Biochemist: The target is a bacterial thioredoxin, a small redox protein, and the binder is a nanobody.

Target sequence: MVHHDKGIAEVTGSDFDQVVLASKVPVLVDFWAEWCGPCRMVHPILEQIAGKYEGKVLVAKVDVDGSGNHQLAKKYGVRSIPALFLIKDGQVVDEWVGYDDNMGETLAAAIEKAIAEK

Starting nanobody: QVQLQESGGGLVQAGGSLRLSCAASGSISDIKVFGWYRQAPGKEREQVAGIYSFGFTSYADSVKGRFTISRDNDTVYLQMNSLKPEDTAVYYCAASFKSPSGNSGDFPYWGQGTQVTVSS

This is the structural model for those sequences.
């Protein structure tokens, strides 16, 4: 469990609709797995984003090896991880696959755009 | 009692291709995850690719679009295309059958490695 104040929400296929799709703020969703090296490199970036945009963005992660979670990931067309989706008002507005060194800046820019749009 | 054996390494010219194989044997009927790692002299070992319980894959940024990991039962492959001298390293296969809720970032089973050398 991740605290909503400072952390990343751990989300499953069973609560995704309530936590992500029904969210009043944009949600950055990370599909990941425990043994995935690049996925683990993304997590510190997500922690920084969750802190910087507290109350304006929800950051969530879905472990694709978790029970029932692989079907959710396949529904979103995930084949390679880490796969990240920015979801606003229940709609995917941006997506990314893989880790790179500029990811923090790329994600922040997309988040600020999503927050600003009506 | 798990054994991993890599094969398919060798010397290849830049721009060429190699296909690495890793055969798993022993008490391994339920392997959940395979990974390919590489280590060049004087550098830390890095994960090049991974393949997970439900066929999801991952790739290091340096190899995306050039390398493809795949799995057939207890054999995992790494197709390496458009090889560069920077890809020169010993390549290791790794495996685990722990559930996704496991807390280890390190694989419990490793192969002995196969050398890949890419000449310019």
């Amino acid at each position: 469990m991740v605290h909503h104040d400072k952390g990343i929400a751990e989300v499953t296929g069973s609560d995704f609709d309530q936590v992500v799709l029904a969210s009043k703020v944009p949600v950055l969703v990370d599909f990941w797995a425990e043994w995935c090296g690049p996925c683990r490199m993304v997590h510190p970036i997500l922690e920084q984003i969750a802190g910087k945009y507290e109350g304006k963005v929800l950051v969530a992660k879905v472990d694709v090896d978790g029970s029932g979670n692989h079907q959710l990931a396949k529904k979103y067309g995930v084949r390679s991880i880490p796969a990240l989706f920015l979801i606003k008002d229940g709609q995917v507005v941006d997506e990314w696959v893989g880790y790179d060194d500029n990811m923090g800046e790329t994600l922040a820019a997309a988040i600020e755009k999503a927050i600003a749009e009506k | 009692q798990v054994q991993l054996q890599e094969s398919g390494g060798g010397l290849v010219q830049a721009g060429g291709s190699l296909r690495l194989s890793c055969a798993a044997s022993g008490s391994i009927s339920d392997i959940k995850v395979f990974g390919w790692y590489r280590q060049a002299p004087g550098k830390e070992r890095e994960q090049v690719a991974g393949i997970y319980s439900f066929g999801f894959t991952s790739y290091a940024d340096s190899v995306k679009g050039r390398f493809t990991i795949s799995r057939d039962n207890d054999t995992v492959y790494l197709q390496m295309n458009s090889l560069k001298p920077e890809d020169t390293a010993v390549y290791y296969c790794a495996a685990s059958f722990k559930s996704p809720s496991g807390n280890s970032g390190d694989f419990p089973y490793w192969g002995q490695g196969t050398q890949v050398t890419v000449s310019s």

Where is the site?

Structural biologist: Around the target's Trp35 and Cys36, extending to Asp65, His70 and the Val78 to Ile81 loop. Numbering is sequential along each chain, without an antibody scheme. All structures and binding outcomes here are computed, not measured.

Biochemist: The first round is p.Phe107Val, in the binder's CDR3, where phenylalanine rests against the target's Trp35. What would you expect that to do to binding?

Structural biologist: Probably nothing. Valine makes no lasting contact, and binder Ser53 and Pro100 leave target Asp65, yet the starting nanobody stays our working design. The ring seems dispensable.

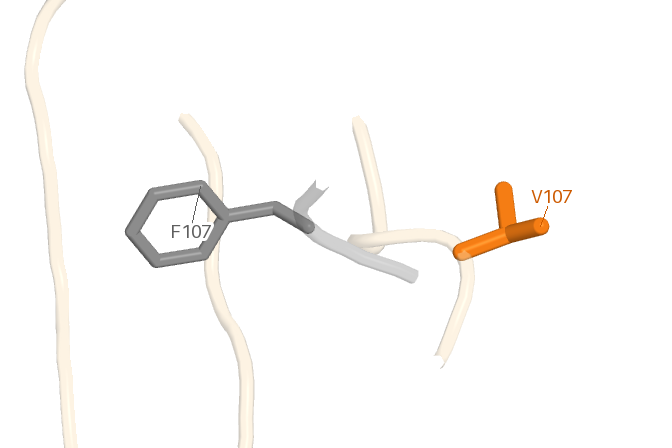
The p.Phe107Val edit, old side chain gray and new orange, with no target residue (blue in other views) near enough to draw. Throughout, dashed lines are the polar contacts of just the one model drawn; only those that persist from model to model count as bonds in the text.

Biochemist: In CDR2, Ser58 lies against the target's Ile81. Would p.Ser58Gly help or hurt?

Structural biologist: Help, by prediction, so it joins the working design. Glycine only grazes Ile81, but binder Phe56 now reaches that residue, and Pro100 meets target Trp35. Removing a hydroxyl beside a hydrophobic side chain may ease the fit.

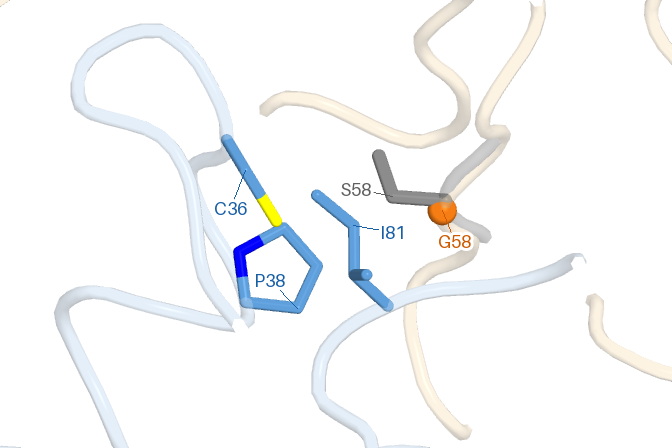
The p.Ser58Gly edit with target Cys36, Pro38 and Ile81.

Biochemist: CDR3's Gly105 brushes target Glu34, Trp35 and Arg40. Does p.Gly105Asp favour or disfavour binding?

Structural biologist: It disfavours predicted binding, so glycine stays. Aspartate finds no steady partner. Lost flexibility or repulsion from Glu34 could be responsible.

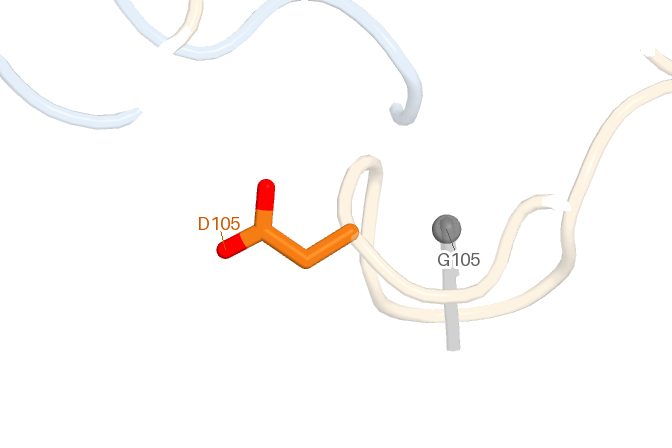
The p.Gly105Asp edit, with no target residue within drawing range.

Biochemist: Nearby, Asn103 just reaches the target's Glu34. Does p.Asn103Phe hurt?

Structural biologist: Yes, in the model, and we drop it. Phenylalanine meets Trp35, but binder Tyr52 trades Cys36 and Ile81 for Asp65, and Ser53 loses its hydrogen bond to Asp65. The added contact apparently unsettles CDR2.

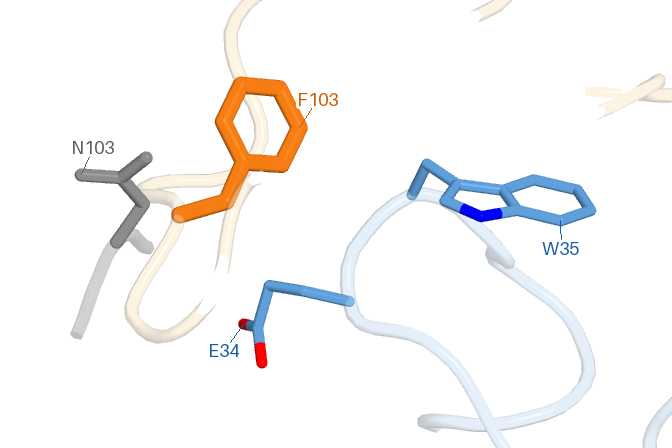
The p.Asn103Phe edit with target Glu34 and Trp35.

Biochemist: Binder Asp106 skims target Trp35, while Phe107 leans on it. What do you expect from p.Asp106Tyr/p.Phe107Glu?

Structural biologist: Probably much weaker binding, so neither is kept. Tyrosine gains Trp35 and glutamate loses it. Since valine tolerated that loss, the new charge or the tyrosine may be the problem; we cannot separate them.

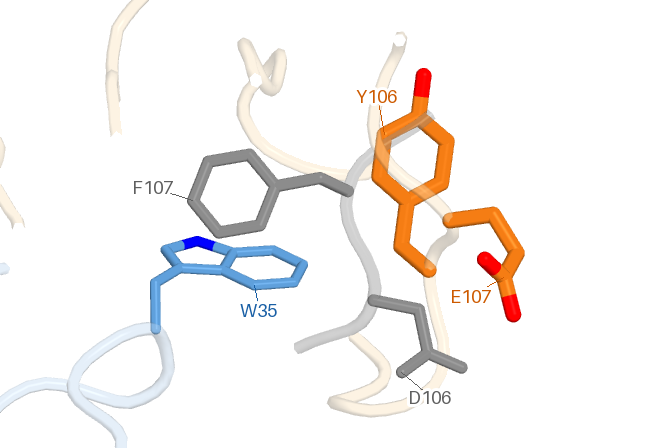
The p.Asp106Tyr/p.Phe107Glu edits with target Trp35.

Biochemist: CDR2's Phe56 nestles among target Val64, His70, Ala73, Val78, Arg79 and Ile81, and Phe107 still touches Trp35. Would p.Phe56Tyr/p.Phe107His help or hurt?

Structural biologist: Hurt badly, the prediction says; both are discarded. Tyrosine loses Ile81 but hydrogen-bonds to His70, and histidine keeps Trp35. Binder framework residue Gln47 loses its bond to Trp35's backbone. Neither edit can be blamed individually.

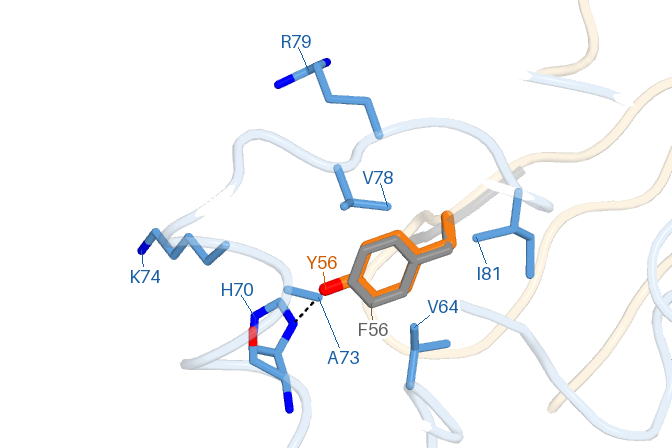
The p.Phe56Tyr edit with target Val64, His70, Ala73, Val78 and Arg79.

Biochemist: In that same pocket, does p.Phe56Trp favour or disfavour binding?

Structural biologist: It strongly disfavours modelled binding and is rejected. No reliable pose emerges, so I can only suspect that the indole is too large.

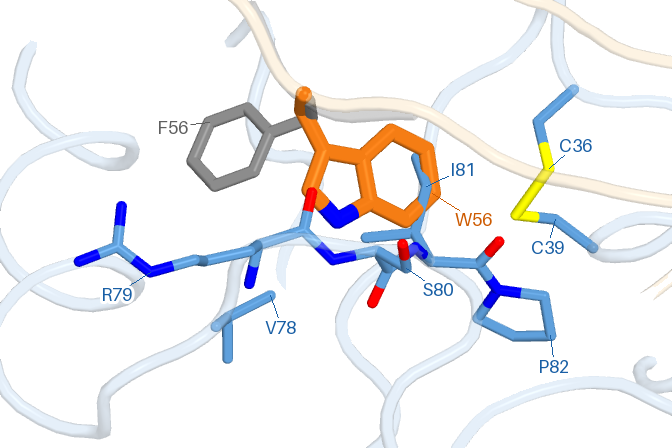
The p.Phe56Trp variant laid onto the earlier pose, with target Cys36, Cys39 and Val78 to Pro82.

Biochemist: CDR2's Tyr52 contacts target Trp35, Cys36 and Ile81. Does p.Tyr52Asn hurt?

Structural biologist: No, it is predicted to help, and we carry it forward. Asparagine keeps Trp35 and hydrogen-bonds to Asp65. Binder Ser99 takes up a bond to Asp65 as Ser53 gives one up, and Phe56 leaves Ile81. A compact donor seems to suit the space beside that carboxylate.

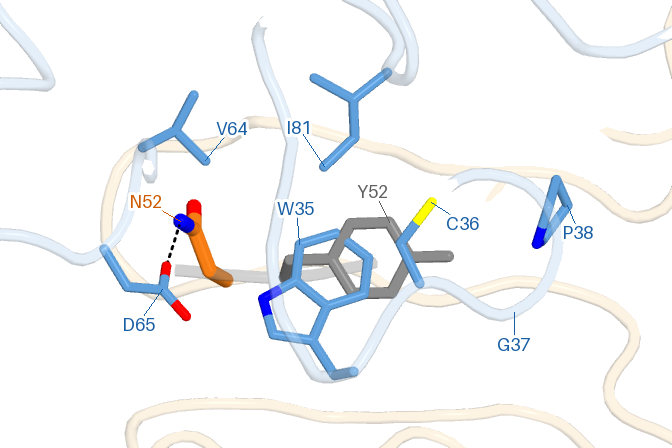
The p.Tyr52Asn edit with target Trp35, Cys36, Asp65 and Ile81.

Biochemist: CDR3's Ser101 lightly touches target Glu34, Trp35 and Arg40. What should p.Ser101Gly do?

Structural biologist: Probably nothing, so serine remains. Glycine makes the same glancing contacts, suggesting that the hydroxyl contributes little.

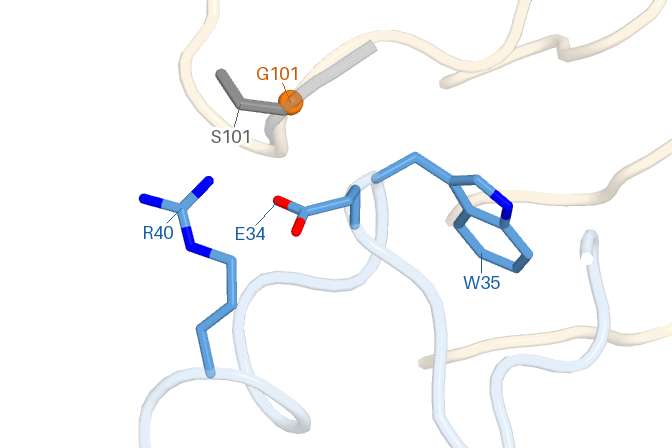
The p.Ser101Gly edit with target Glu34, Trp35 and Arg40.

Biochemist: CDR1's Lys32 has no stable partner, and Gly58 grazes target Trp35 and Ile81. Would p.Lys32Tyr/p.Gly58Ala help or hurt?

Structural biologist: Help, as computed, and both enter the working design. Tyrosine lies against Asp65 and hydrogen-bonds to it. Alanine fits against Trp35, Cys36 and Ile81, plausibly filling space without serine's polarity. Either or both could supply the gain.

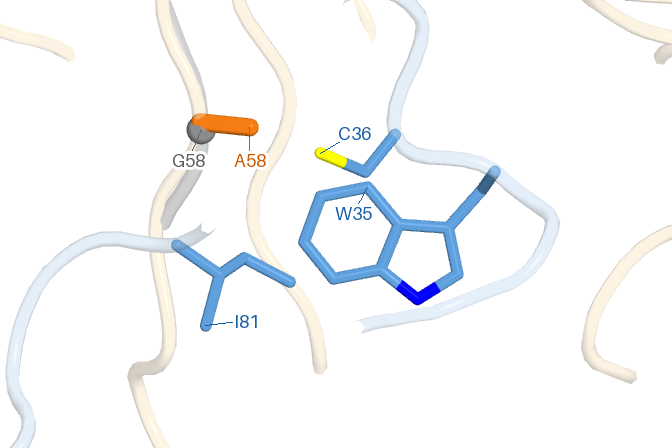
The p.Gly58Ala edit with target Trp35, Cys36 and Ile81.

Biochemist: Binder Phe56 now touches target Val64, His70, Ala73, Lys74 and Val78, while Ser99 bonds to Asp65. Does p.Phe56Tyr/p.Ser99Gln favour or disfavour binding?

Structural biologist: Neither, in the prediction, so we leave both out. Tyrosine again bonds to His70, glutamine loses Asp65, and binder Asp61 approaches the like-charged target Asp101. Gains and losses may cancel. Tyrosine at 56 can evidently be accommodated in this setting.

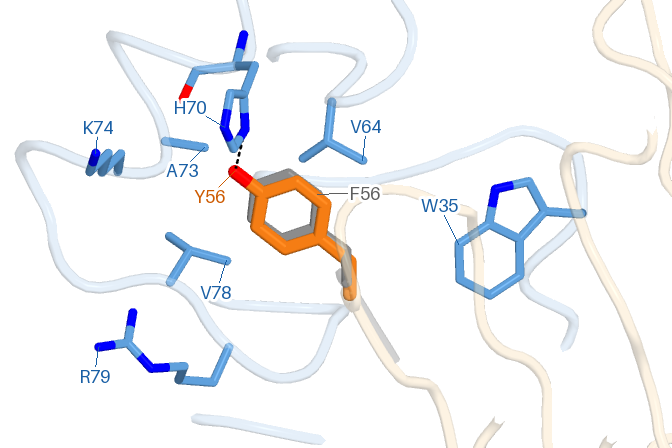
The p.Phe56Tyr edit with target Val64, His70, Ala73, Val78 and Arg79.

Biochemist: Binder Asn52 touches target Trp35 and bonds to Asp65. Does p.Asn52Trp hurt?

Structural biologist: Yes, predicted binding falls sharply, and asparagine stays. Tryptophan keeps both interactions and adds Ala33, Val64 and Ile81, but binder Ala58 loses Trp35. As with tyrosine here, bulk may cost more than the extra contacts repay.

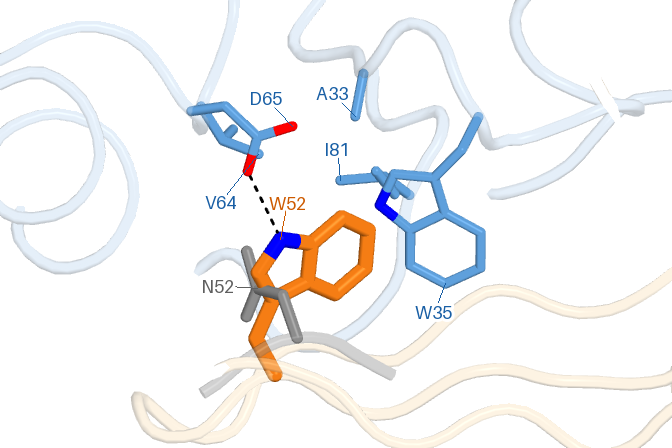
The p.Asn52Trp edit with target Ala33, Trp35, Val64, Asp65 and Ile81.

Biochemist: Binder Tyr32 rests on target Asp65 and bonds to it. What do you expect of p.Tyr32Trp?

Structural biologist: Probably no real change, so we retain tyrosine. Tryptophan preserves both interactions, suggesting that either aromatic donor serves.

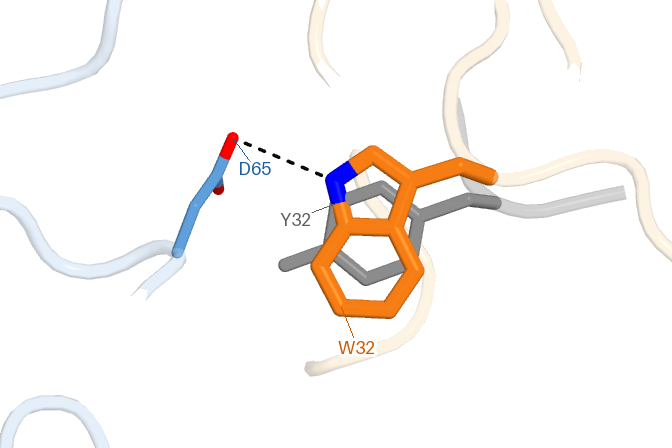
The p.Tyr32Trp edit with target Asp65.

Biochemist: The backbone of CDR3's Gly102 hydrogen-bonds to target Arg40. Would p.Gly102Asp help or hurt?

Structural biologist: Neither, really, in the model; glycine stays. The bond disappears and no salt bridge replaces it, so it probably matters little.

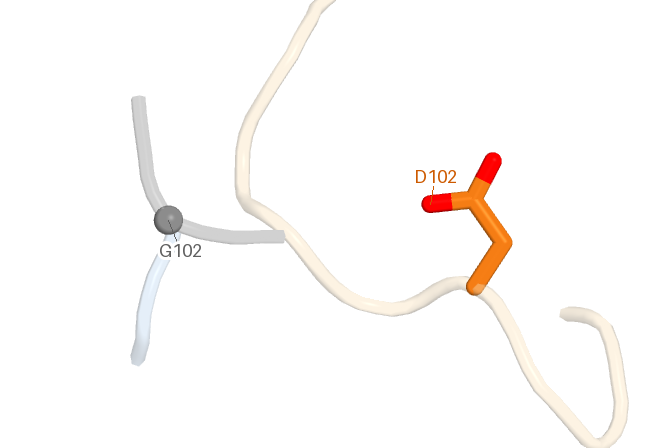
The p.Gly102Asp edit, with no target residue close enough to show.

Biochemist: With the opposite charge replacing that glycine, does p.Gly102Arg favour or disfavour binding?

Structural biologist: It is predicted to do neither and is not adopted. Arginine merely brushes target Glu34 and Arg40. Tolerance of both charges suggests an exposed position.

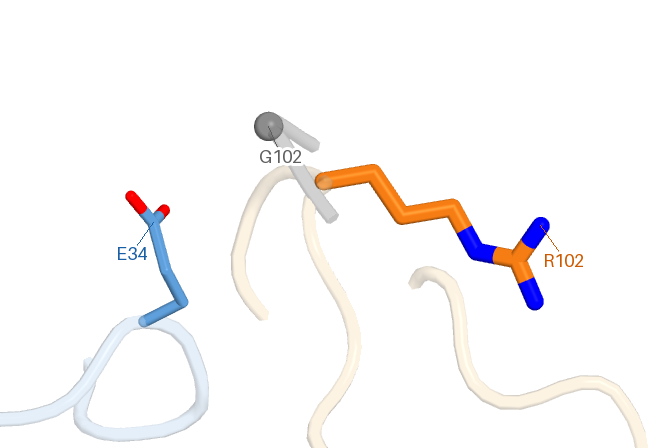
The p.Gly102Arg edit with target Glu34.

Biochemist: CDR2's Ile51 skims target Trp35, and Ser99 bonds to Asp65. Does p.Ile51Val/p.Ser99Thr hurt?

Structural biologist: No, modelled binding is essentially unchanged, as is the working design. Valine still skims Trp35 and threonine's hydroxyl keeps the bond, consistent with conservative swaps.

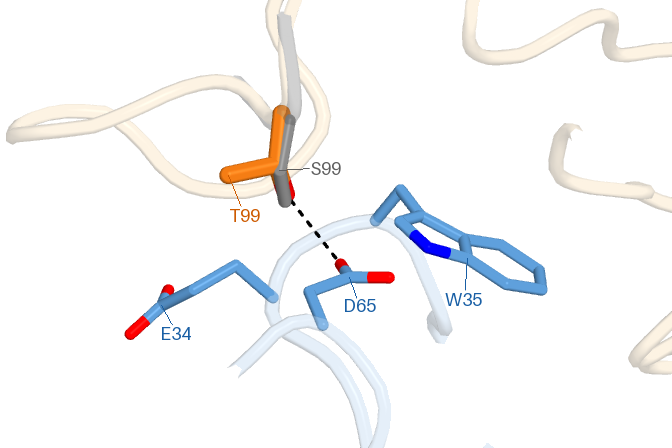
The p.Ser99Thr edit with target Glu34, Trp35 and Asp65.

Biochemist: CDR3's Pro100 sits against target Trp35. What would you expect p.Pro100Leu to do?

Structural biologist: Probably nothing, and proline stays. Leucine leaves Trp35 and only grazes Glu34, so this contact also seems optional.

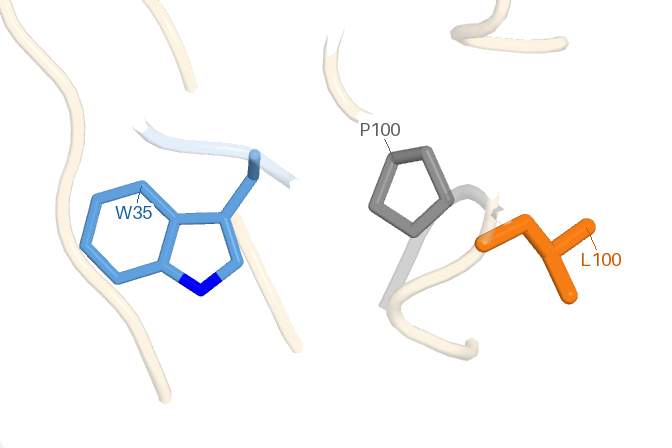
The p.Pro100Leu edit with target Trp35.

Biochemist: Which design is best overall?

Structural biologist: The one carrying p.Lys32Tyr/p.Tyr52Asn/p.Ser58Ala. It is predicted to bind far better than the start, with a confidently modelled interface.

Final nanobody: QVQLQESGGGLVQAGGSLRLSCAASGSISDIYVFGWYRQAPGKEREQVAGINSFGFTAYADSVKGRFTISRDNDTVYLQMNSLKPEDTAVYYCAASFKSPSGNSGDFPYWGQGTQVTVSS

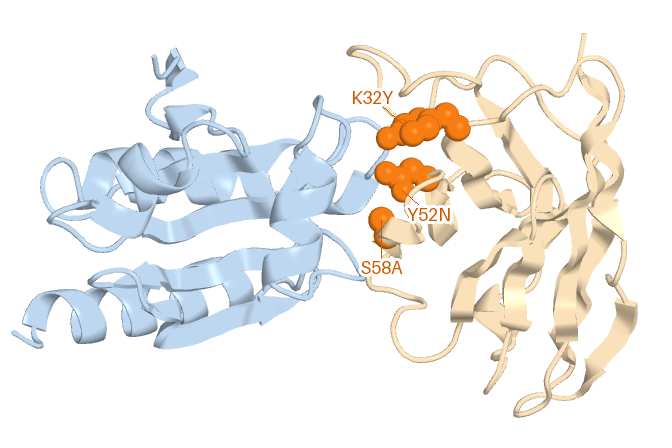
The final complex, target pale blue and binder pale orange, with side chains that differ from the start as orange spheres.

Biochemist: So what does this target want from a binder?

Structural biologist: The predictions favour a close fit led by CDR2. Binder position 52 suits a compact hydrogen-bond donor facing target Asp65, supported by an aromatic donor at 32 and serine or threonine at 99. Position 58 suits a small residue without a hydroxyl, here alanine against target Trp35, Cys36 and Ile81. Phenylalanine at 56 fills the pocket around target Val64, His70 and Val78.

Other binder contacts persist but are untested by edits: Val33 on Trp35, Phe54 on His70, Gln47 bonding to the backbone of Trp35 and Gly37, and Thr57 pairing backbones with Arg79 and Ile81.

Binder positions 100 to 102 tolerate the changes tried, without predicted gain. The models argue against tryptophan at 52 or 56, phenylalanine at 103 and aspartate at 105, and against the pairs p.Asp106Tyr/p.Phe107Glu and p.Phe56Tyr/p.Phe107His. Above all, they disfavour adding bulk simply to touch more of the target.